# An antibody Fv against ribosomal protein uS17

The target, small ribosomal subunit protein uS17 from Candidatus Levybacteria: MDRREFWKMKKIFEGTVTSVKMQKTVVIEIVRKSPHPLYGKLLRRSKKVKADTGDLQLNVGDKVKILETRPISKEKHFRVIEVIK

The starting heavy and light variable domains: VH: EVQLQESGPSLVKPSQTLSLTCSVTGDSVTSGYWSWIRKFPGNKLEYMGYIHNERNIAYHPSLKSRISITRDTSKNQYYLQLNSVTTEDTATYYCASDSKGVWGAGTTVTVSS VL: DIVLTQSPATLSVTPGDSVSLSCRASQSVDELLHWYQQKSHESPRLLIKYADNLESGIPSRFSGSGSGTDFTLSINSVETEDFGMYFCQQNWRNPYTFGGGTKLEIK

This is the structural model for those sequences.
Amino acid sequence: MDRREFWKMKKIFEGTVTSVKMQKTVVIEIVRKSPHPLYGKLLRRSKKVKADTGDLQLNVGDKVKILETRPISKEKHFRVIEVIK
Amino acid sequence: EVQLQESGPSLVKPSQTLSLTCSVTGDSVTSGYWSWIRKFPGNKLEYMGYIHNERNIAYHPSLKSRISITRDTSKNQYYLQLNSVTTEDTATYYCASDSKGVWGAGTTVTVSS
Amino acid sequence: DIVLTQSPATLSVTPGDSVSLSCRASQSVDELLHWYQQKSHESPRLLIKYADNLESGIPSRFSGSGSGTDFTLSINSVETEDFGMYFCQQNWRNPYTFGGGTKLEIK
Repeated sequence: MDRREFWKMKKIFEGTVTSVKMQKTVVIEIVRKSPHPLYGKLLRRSKKVKADTGDLQLNVGDKVKILETRPISKEKHFRVIEVIK
Repeated sequence: EVQLQESGPSLVKPSQTLSLTCSVTGDSVTSGYWSWIRKFPGNKLEYMGYIHNERNIAYHPSLKSRISITRDTSKNQYYLQLNSVTTEDTATYYCASDSKGVWGAGTTVTVSS
Repeated sequence: DIVLTQSPATLSVTPGDSVSLSCRASQSVDELLHWYQQKSHESPRLLIKYADNLESGIPSRFSGSGSGTDFTLSINSVETEDFGMYFCQQNWRNPYTFGGGTKLEIK
């Protein structure tokens, strides 16, 4: 990773919409897989984040790109930037 | 490599409907965001709207009553329809892939009696 | 509507100079601010996405910075091919809007 990119790194993630119950806010599941240090099998880890929807219409199950932003609220640090087809 | 090309009339009379076609190669209109943007005389740019799919379309609020953006996935094309045009709609019209940041060459449309 | 105000309107420089172009938003657009270049008789070309992400194929002399309301496009050591118009664009809120542009011209 370039030093400039690391210092100003823009955190764009891919995830899946798991909840659309809130106005202008969706819950996105981000999944990461990494090798288990002892057994070599992939370990699945996930994190759920709240993201601002902007003007996008979203459904549960949609795959999306989200951008880490300044906090929009105490728990909301992301904005959905596109729906991945 | 994605490429976009606008086509349609260069002259439209006031009160008529402006219809433009964007032909896309190198990518599928079924994925991503596909927009129409116009540049007025004097170099002012206006983002008119986009289509992602039939349930995910956005329009500039000032155009919402007279604009339609649609697509035909079998032809890999998407379209602009602007109703009830006036001389103020005279502009160069561009289609663009917002996802790729690639624009067409633009087509100049004059609205005149 | 979010108004993007670009300054200066015209910037006259000699090749080899380093320059900074300003874009100011009337309200926060966070980091959803993008920079385009348009040369005479060409379509716009994306340079920078999300304030500071250099687009693939764009020379490293271009860089972007800023967040919220104040944004800067920097060109380190301007080359003759860099002369033309530069626009900022936001997609934080509909209607998405463009700045009025900065013309970069040879002195």

The site lay across several strands and loops of the target. The heavy chain started out against target Leu56, Glu82 and Val83. The light chain covered a hydrophobic patch formed by Ile12, Leu67 and Ile81, packed against Thr69 and Arg79, and made backbone hydrogen bonds to Arg79 and Asp55.

All structures and outcomes here are computed predictions, plausible but unverified by experiment. Residues are numbered sequentially along each chain, not by an antibody scheme. Each trial was built on the best design so far, called the baseline, and compared with it.

## The light-chain loops and heavy 52

Trial 1 introduced light N94Y, and predicted affinity for the target worsened. Light Asn94, in CDR-L3, had formed a backbone hydrogen bond with target Asp55, whereas the tyrosine variant could not be placed reliably. A bulky ring may have disturbed the loop shape that the bond required. The baseline stayed.

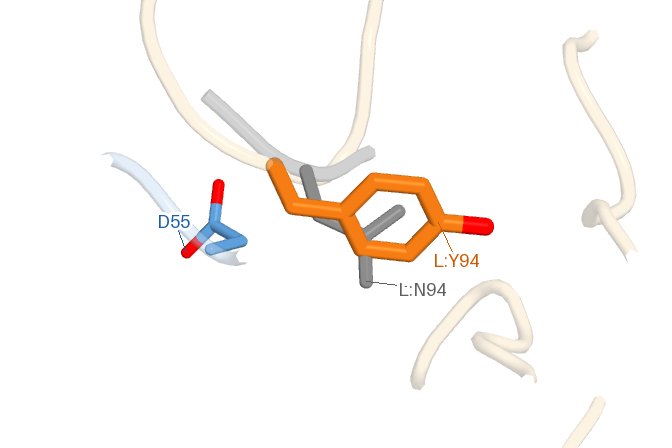
Light N94Y beside target Asp55, with the old side chain in gray, the new one in orange and target residues in blue. The close-ups each come from a single predicted structure, whose polar contacts are dashed; the text follows the consensus of the predictions, so the two can differ.

With heavy H52Y + light E31D + light N53E in place, trial 2 was predicted to underperform the baseline. Heavy His52 had rested against target Val83, while light Glu31 and Asn53 had only grazed target Glu68 and Ile12, respectively. The variant had no dependable pose, so the loss could not be assigned to any one mutation, and none was kept.

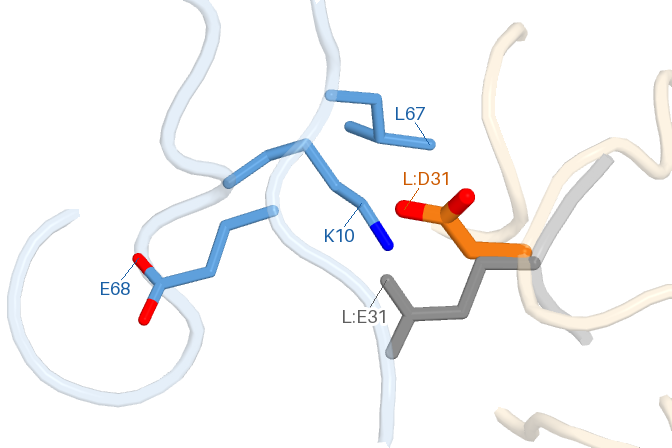
Light E31D near target Lys10, Leu67 and Glu68, with the variant laid onto the earlier design's pose.

Trial 3 made a single change in CDR-L1, light L32V, and the computed outcome was a decline in binding. Leucine had packed against target Arg79, whose long aliphatic stem offers a surface for nonpolar groups. Valine is shorter and may have lost that support in this background, although the model settled on no pose to confirm it. Leucine was retained.

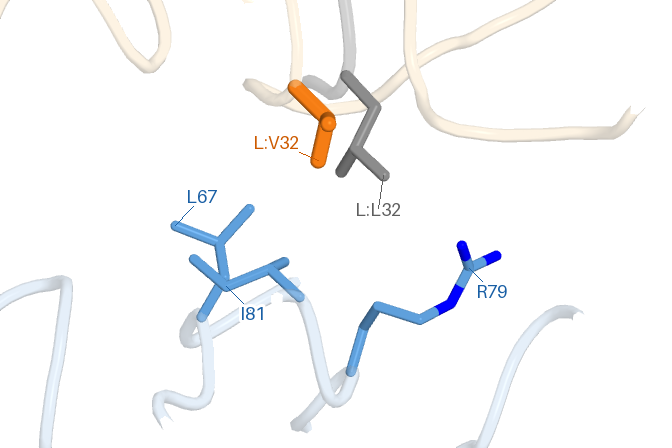
Light L32V with target Leu67, Arg79 and Ile81.

Light L32R, in trial 4, was judged likely to be detrimental to binding. Arginine had ample length, but it put a positive charge where leucine had lain against target Arg79. Repulsion was a plausible cause, though the binder's placement was again uncertain. The starting design remained the baseline.

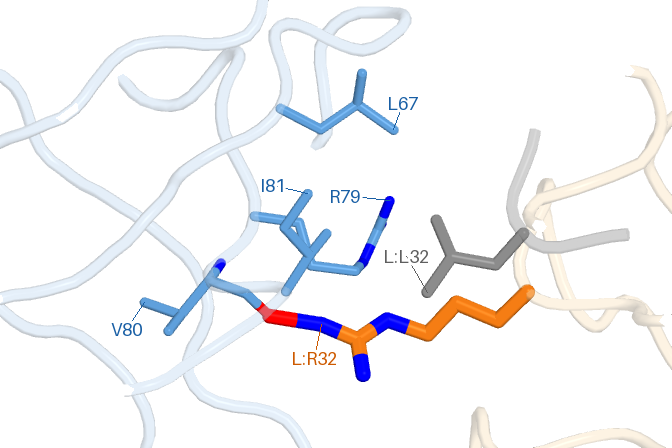
Light L32R with target Leu67, Arg79, Val80 and Ile81.

## The heavy-chain face and CDR-L1

In trial 5, the binder bearing heavy Y33F + light D30S + light L32V was predicted to outperform the baseline by a wide margin. Heavy Phe33 kept the packing against target Leu56 and Glu82 but gave up tyrosine's hydrogen bond to the Val83 backbone. Light Ser30 only brushed target Thr69 and Ile72, where aspartate had packed on Thr69, and light Val32 made glancing contact with Leu67 and Arg79.

The new contacts appeared in CDR-H2. Heavy Arg55 gained a hydrogen bond to the backbone of target Gln57 and a salt bridge with Asp62, and heavy Asn56 settled against Leu56. The smaller side chains may together have let the heavy chain seat more closely. No single mutation could be credited, and L32V had been unfavorable alone, so its effect apparently depended on its neighbors or was outweighed by them. All three were carried forward.

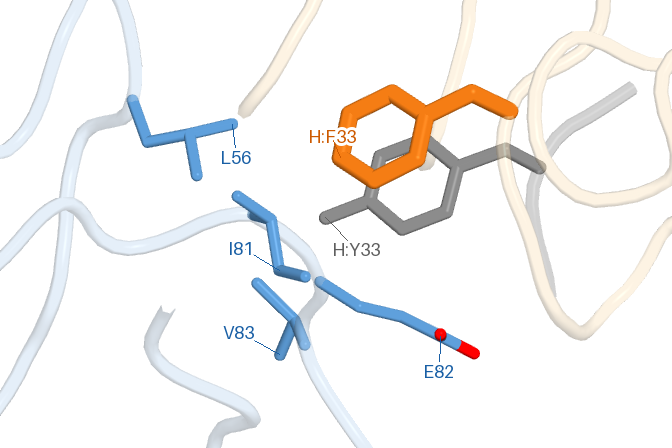
Heavy Y33F with target Leu56, Ile81, Glu82 and Val83.

Heavy T30Y + R55S + K100W, in trial 6, was expected to weaken the complex greatly. Heavy Thr30 had hydrogen-bonded to target Lys85, heavy Arg55 had engaged Gln57 and Asp62, and heavy Lys100 had no consistent partner. No reliable pose emerged. Serine has neither the reach nor the charge for the Asp62 salt bridge, but the two added aromatic rings could also have done harm. The set was dropped.

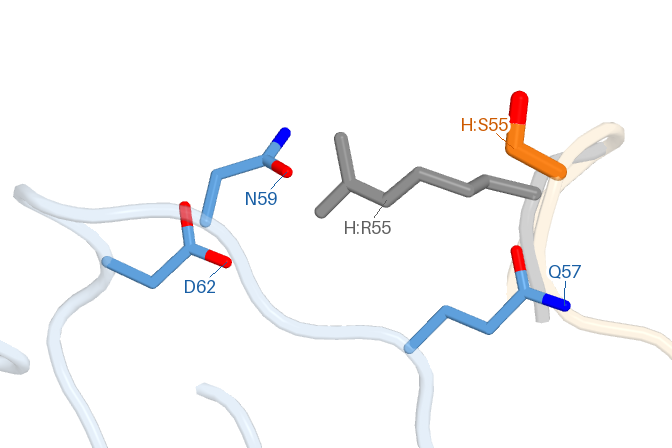
Heavy R55S near target Gln57, Asn59 and Asp62, with the variant laid onto the earlier design's pose.

## CDR-L2, CDR-L3 and the CDR-H2 contacts

Trial 7 tested light N53E alone, and predicted affinity fell. Light Asn53 had skimmed target Met9 and Ile12, while glutamate skimmed only Ile12. Elsewhere, light Asn94 lost its backbone hydrogen bond to target Asp55. The carboxylate found no salt bridge despite the lysines in this stretch of the target, so it may have been a poor fit beside the nonpolar side chains. Asparagine stayed.

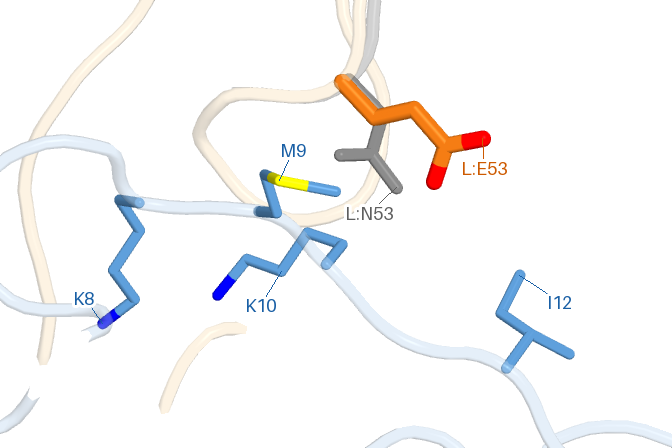
Light N53E with target Lys8, Met9, Lys10 and Ile12.

With light Y96S, the binder in trial 8 fell far short of the baseline in predicted binding. Light Tyr96 had hydrogen-bonded to target Asp55, whereas serine made no lasting contact. Light Glu31 also lost its bond to the backbone of target Arg70. Both side chains carry a hydroxyl, so tyrosine's reach and bulk were probably what mattered. It was retained.

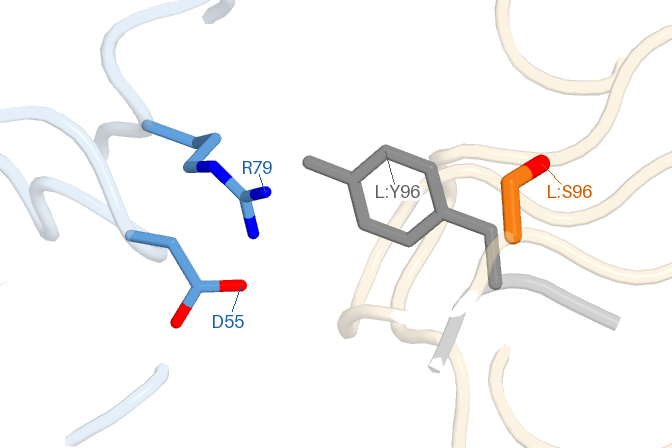
Light Y96S with target Asp55 and Arg79.

Trial 9 combined heavy R55V + light Y50W + light D52N, and the modelled outcome was a steep decline. Valine could not reproduce heavy Arg55's polar bonds, and asparagine removed the charge behind light Asp52's salt bridge with target Lys11. Tryptophan enlarged the ring at light 50, which had lain across target Ile12, Leu67 and Ile81. With no trustworthy pose, lost charge pairing could not be separated from possible crowding. The baseline was unchanged.

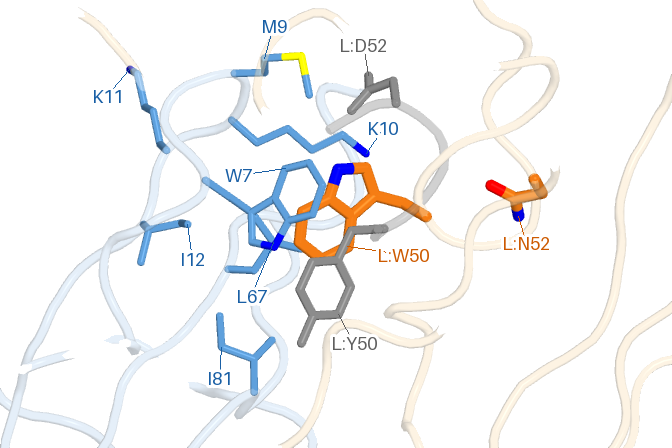
Light Y50W and D52N with target residues including Lys11, Ile12, Leu67 and Ile81.

Heavy H52Y + light R93E, in trial 10, was predicted to be strongly detrimental to binding. Light Arg93 had sat close to the like charge of target Arg79, but it had also formed a salt bridge with target Asp52. Reversing its charge could have relieved one repulsion only to create another. Heavy His52, the partner of target Val83, was replaced at the same time, and the variant could not be positioned with confidence, leaving the cause open. Neither mutation was kept.

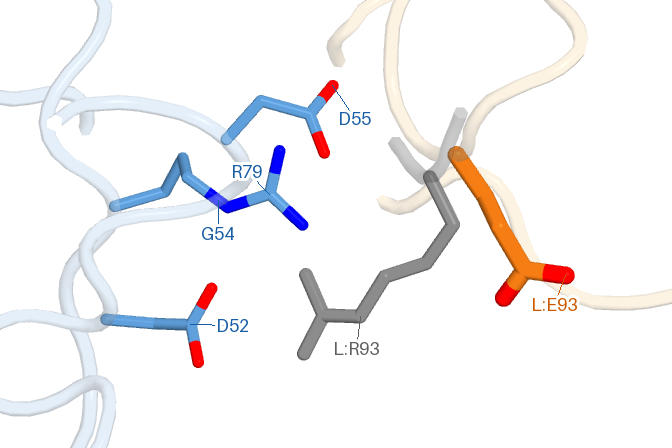
Light R93E with target Asp52, Gly54, Asp55 and Arg79.

In trial 11, the binder bearing heavy R55K + light D52N + light W92Y badly underperformed the baseline in the predictions. Heavy Lys55 only grazed target Gln57, without arginine's hydrogen bond or its salt bridge to Asp62. Light Asn52 lost the salt bridge to target Lys11 and just brushed Lys10. Light Tyr92 kept the backbone bond to target Arg79 but lost tryptophan's packing against Asp52, Ile72 and Arg79.

The bonds from light Glu31 to target Arg70 and from light Asn94 to target Asp55 also disappeared. Each mutation was conservative on paper, yet each shed contacts, suggesting that side-chain shape mattered as well as charge. All three were discarded.

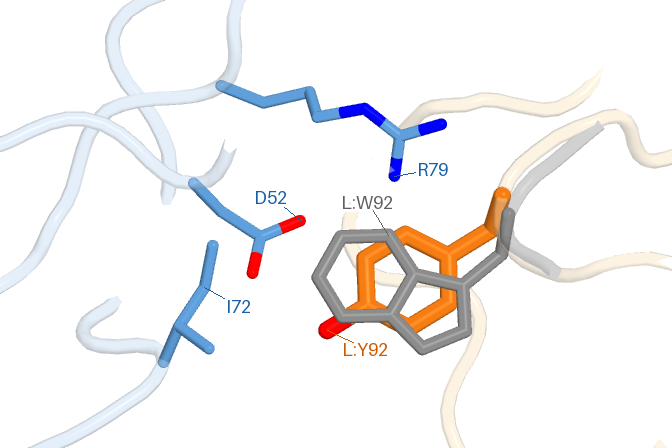
Light W92Y with target Asp52, Ile72 and Arg79.

## Heavy 56 and light 53

Heavy N56D + light S30G + light N53F, in trial 12, was expected to leave the complex much weaker. Heavy Asn56 had packed on target Leu56 and hydrogen-bonded to the Gln57 backbone. Aspartate lacks the amide's donor group and would have brought negative charge near target Asp55. Light Ser30 and Asn53 had made only marginal contacts, but glycine's flexibility or phenylalanine's bulk could also have contributed. The pose was unresolved, and the baseline stood.

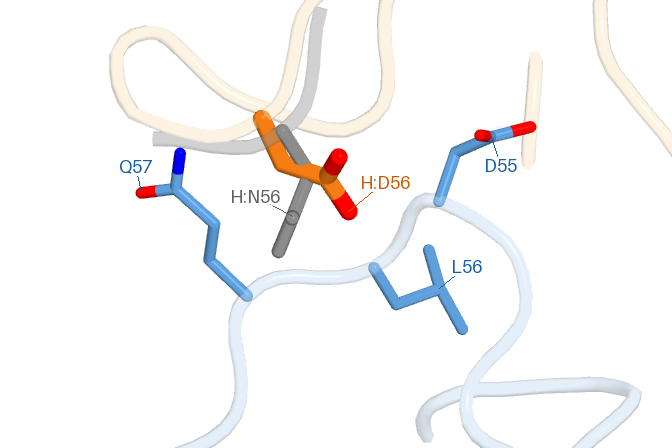
Heavy N56D near target Asp55, Leu56 and Gln57, with the variant laid onto the earlier design's pose.

Trial 13 introduced heavy N56T + heavy K100D + light N53Y, and predicted affinity dropped sharply. Branched threonine may have been unable to match heavy Asn56's fit against target Leu56 and Gln57. Heavy Lys100 had lacked a steady contact, and light Asn53 had only skimmed target Met9 and Ile12. The model again found no convincing placement. Because this trial and the previous one both put an aromatic ring at light 53, neither isolated heavy 56. The mutations were dropped.

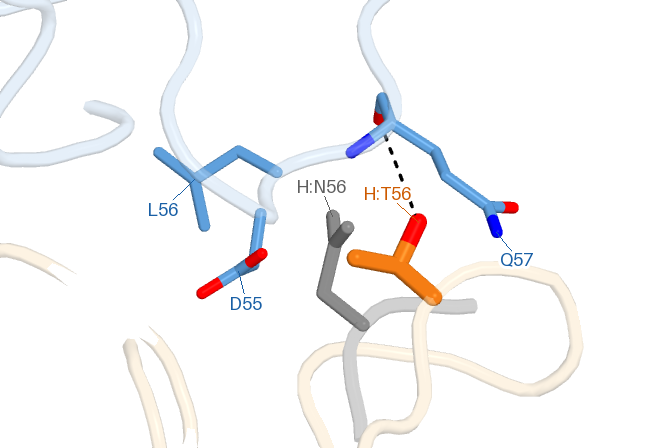
Heavy N56T with target Asp55, Leu56 and Gln57.

## The CDR1 and CDR3 loops

With heavy F33W + light N91S in place, trial 14 was predicted to outperform the baseline. Heavy Trp33 still packed on target Leu56 but no longer on Glu82. Light Ser91 preserved the backbone hydrogen bond to target Arg79, consistent with a bond that does not need a particular side chain. These contacts did not explain the gain, and neither mutation was tested alone. The pair became part of the baseline.

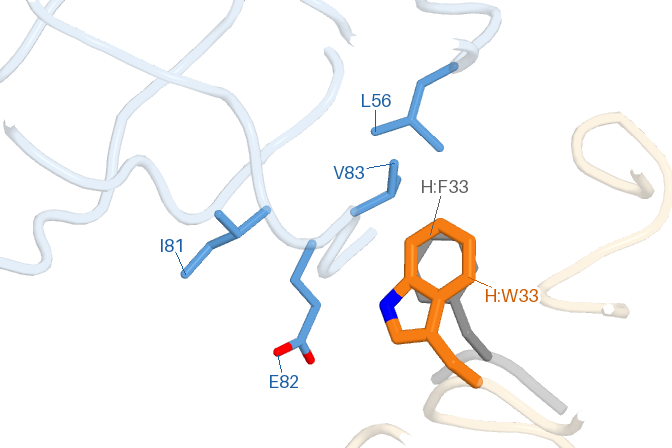
Heavy F33W with target Leu56, Ile81, Glu82 and Val83.

Trial 15 changed CDR-L1 with light S30T + E31M, and the computed result was a large decline in binding. Light Glu31 had packed on target Thr69 and hydrogen-bonded to the Arg70 backbone. Methionine, which cannot replace a carboxylate's polar bonding, only grazed Leu67. Light Thr30 packed on Leu67, where serine had brushed Thr69 and Ile72.

The whole binder shifted. Light Val32 gained packing on target Ile81, and light Lys49 and Tyr50 formed a salt bridge and a hydrogen bond, respectively, with Glu82. However, heavy His52 lost its bond to the target Val83 backbone, and heavy Arg55 lost its bonds to Gln57 and Asp62. The new contacts apparently did not compensate, and the pair was rejected.

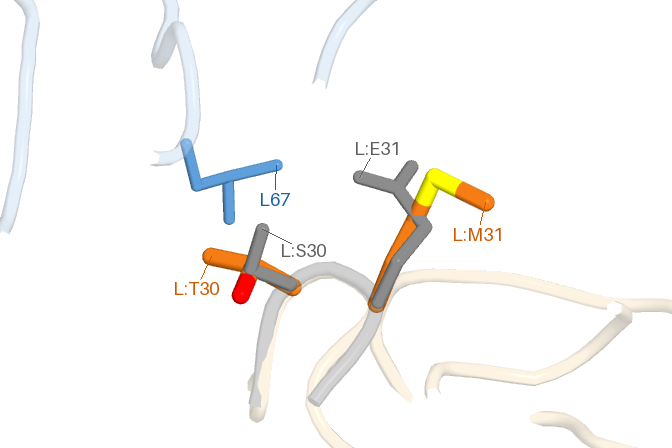
Light E31M and S30T near target Leu67, with the old binder laid onto the new pose.

Heavy W34R, in trial 16, was judged likely to benefit binding. Neither tryptophan nor arginine held a steady contact with the target, so the contacts offered no explanation. An indirect effect on CDR-H1 and the adjacent heavy Trp33 was possible. This position often faces into the antibody domain, so the charge could also affect folding. The mutation was carried forward.

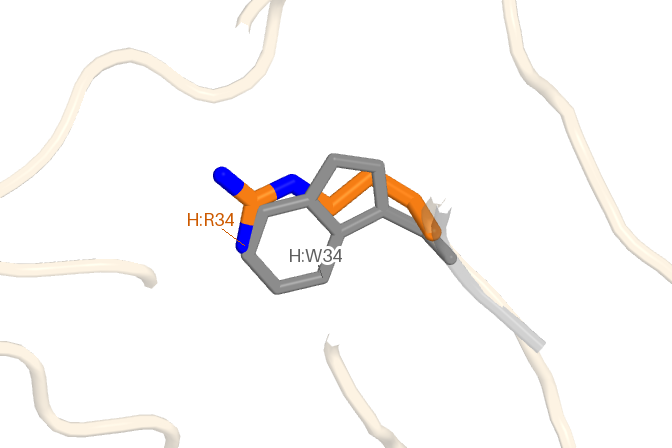
Heavy W34R, with no target residue close enough to be drawn.

In trial 17, the binder bearing heavy D98T was predicted to perform much like the baseline. Neither side chain at this CDR-H3 position engaged the target consistently. Heavy Trp33 picked up packing against target Ile81, but without an evident benefit, so aspartate was kept.

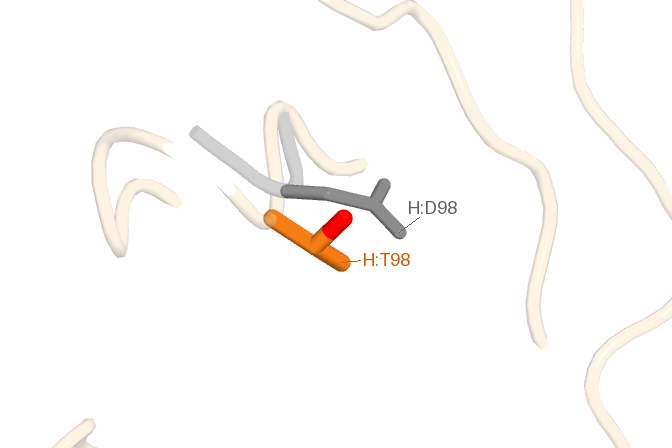
Heavy D98T, with no target residue near enough to show.

Heavy T30S + W33F + D98T, in trial 18, was expected to leave the strength of the complex about the same. Heavy positions 30 and 98 had no steady target contact before or after. Heavy Phe33 traded tryptophan's hydrogen bond to the target Ile81 backbone for packing on Glu82, while staying against Leu56. Either ring therefore seemed acceptable in this background. The baseline was retained.

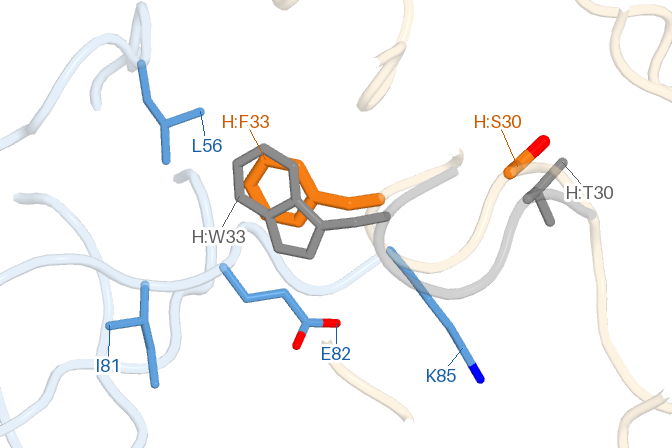
Heavy W33F and T30S with target Leu56, Ile81, Glu82 and Lys85.

## The assembled interface

The best design overall came from trial 16 and carried heavy Y33W + W34R and light D30S + L32V + N91S. It was predicted to bind far better than the starting design, although its modelled interface was only moderately confident.

Its sequence: VH: EVQLQESGPSLVKPSQTLSLTCSVTGDSVTSGWRSWIRKFPGNKLEYMGYIHNERNIAYHPSLKSRISITRDTSKNQYYLQLNSVTTEDTATYYCASDSKGVWGAGTTVTVSS VL: DIVLTQSPATLSVTPGDSVSLSCRASQSVSEVLHWYQQKSHESPRLLIKYADNLESGIPSRFSGSGSGTDFTLSINSVETEDFGMYFCQQSWRNPYTFGGGTKLEIK

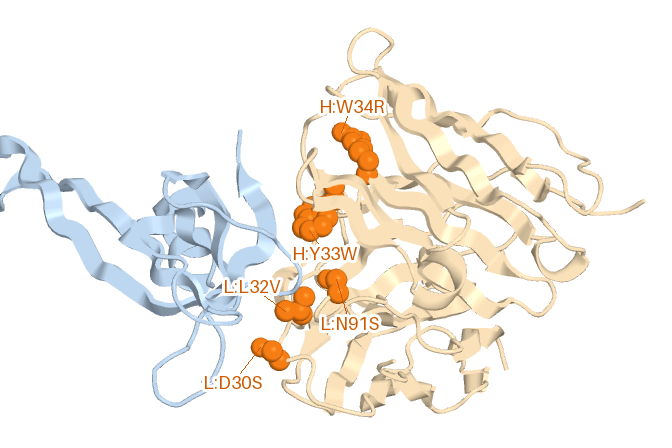
The whole final complex, with the target in pale blue, the binder in pale orange and side chains that differ from the start as orange spheres.

## What the target wants from a binder

On the heavy chain, the predictions favored tryptophan or phenylalanine at 33, against target Leu56. They favored keeping His52 at target Val83, Asn56 at Leu56 and Gln57, and Arg55 reaching Gln57 and Asp62. The case for these CDR-H2 residues rested on their contacts and on combined mutations, since none was changed alone. Arginine at heavy 34 was favored without any direct contact.

On the light chain, they favored Tyr50 over the target's Ile12, Leu67 and Ile81 patch, and Glu31 at target Arg70, where it also formed a salt bridge in the final model. Small residues at 30 and 32 were favored as part of a combination. CDR-L3 was best served by intact backbone bonds from 91 and 92 to target Arg79, a broad tryptophan at 92, and Arg93 paired with target Asp52. Single mutations supported keeping Asn94 and Tyr96, both modelled partners of target Asp55.

The predictions argued against arginine at light 32, glutamate at light 53, tyrosine at light 94 and serine at light 96. They also cautioned against giving up the salt bridges of heavy Arg55 or light Asp52, and against accepting extra light-chain packing when it cost the heavy chain its polar contacts.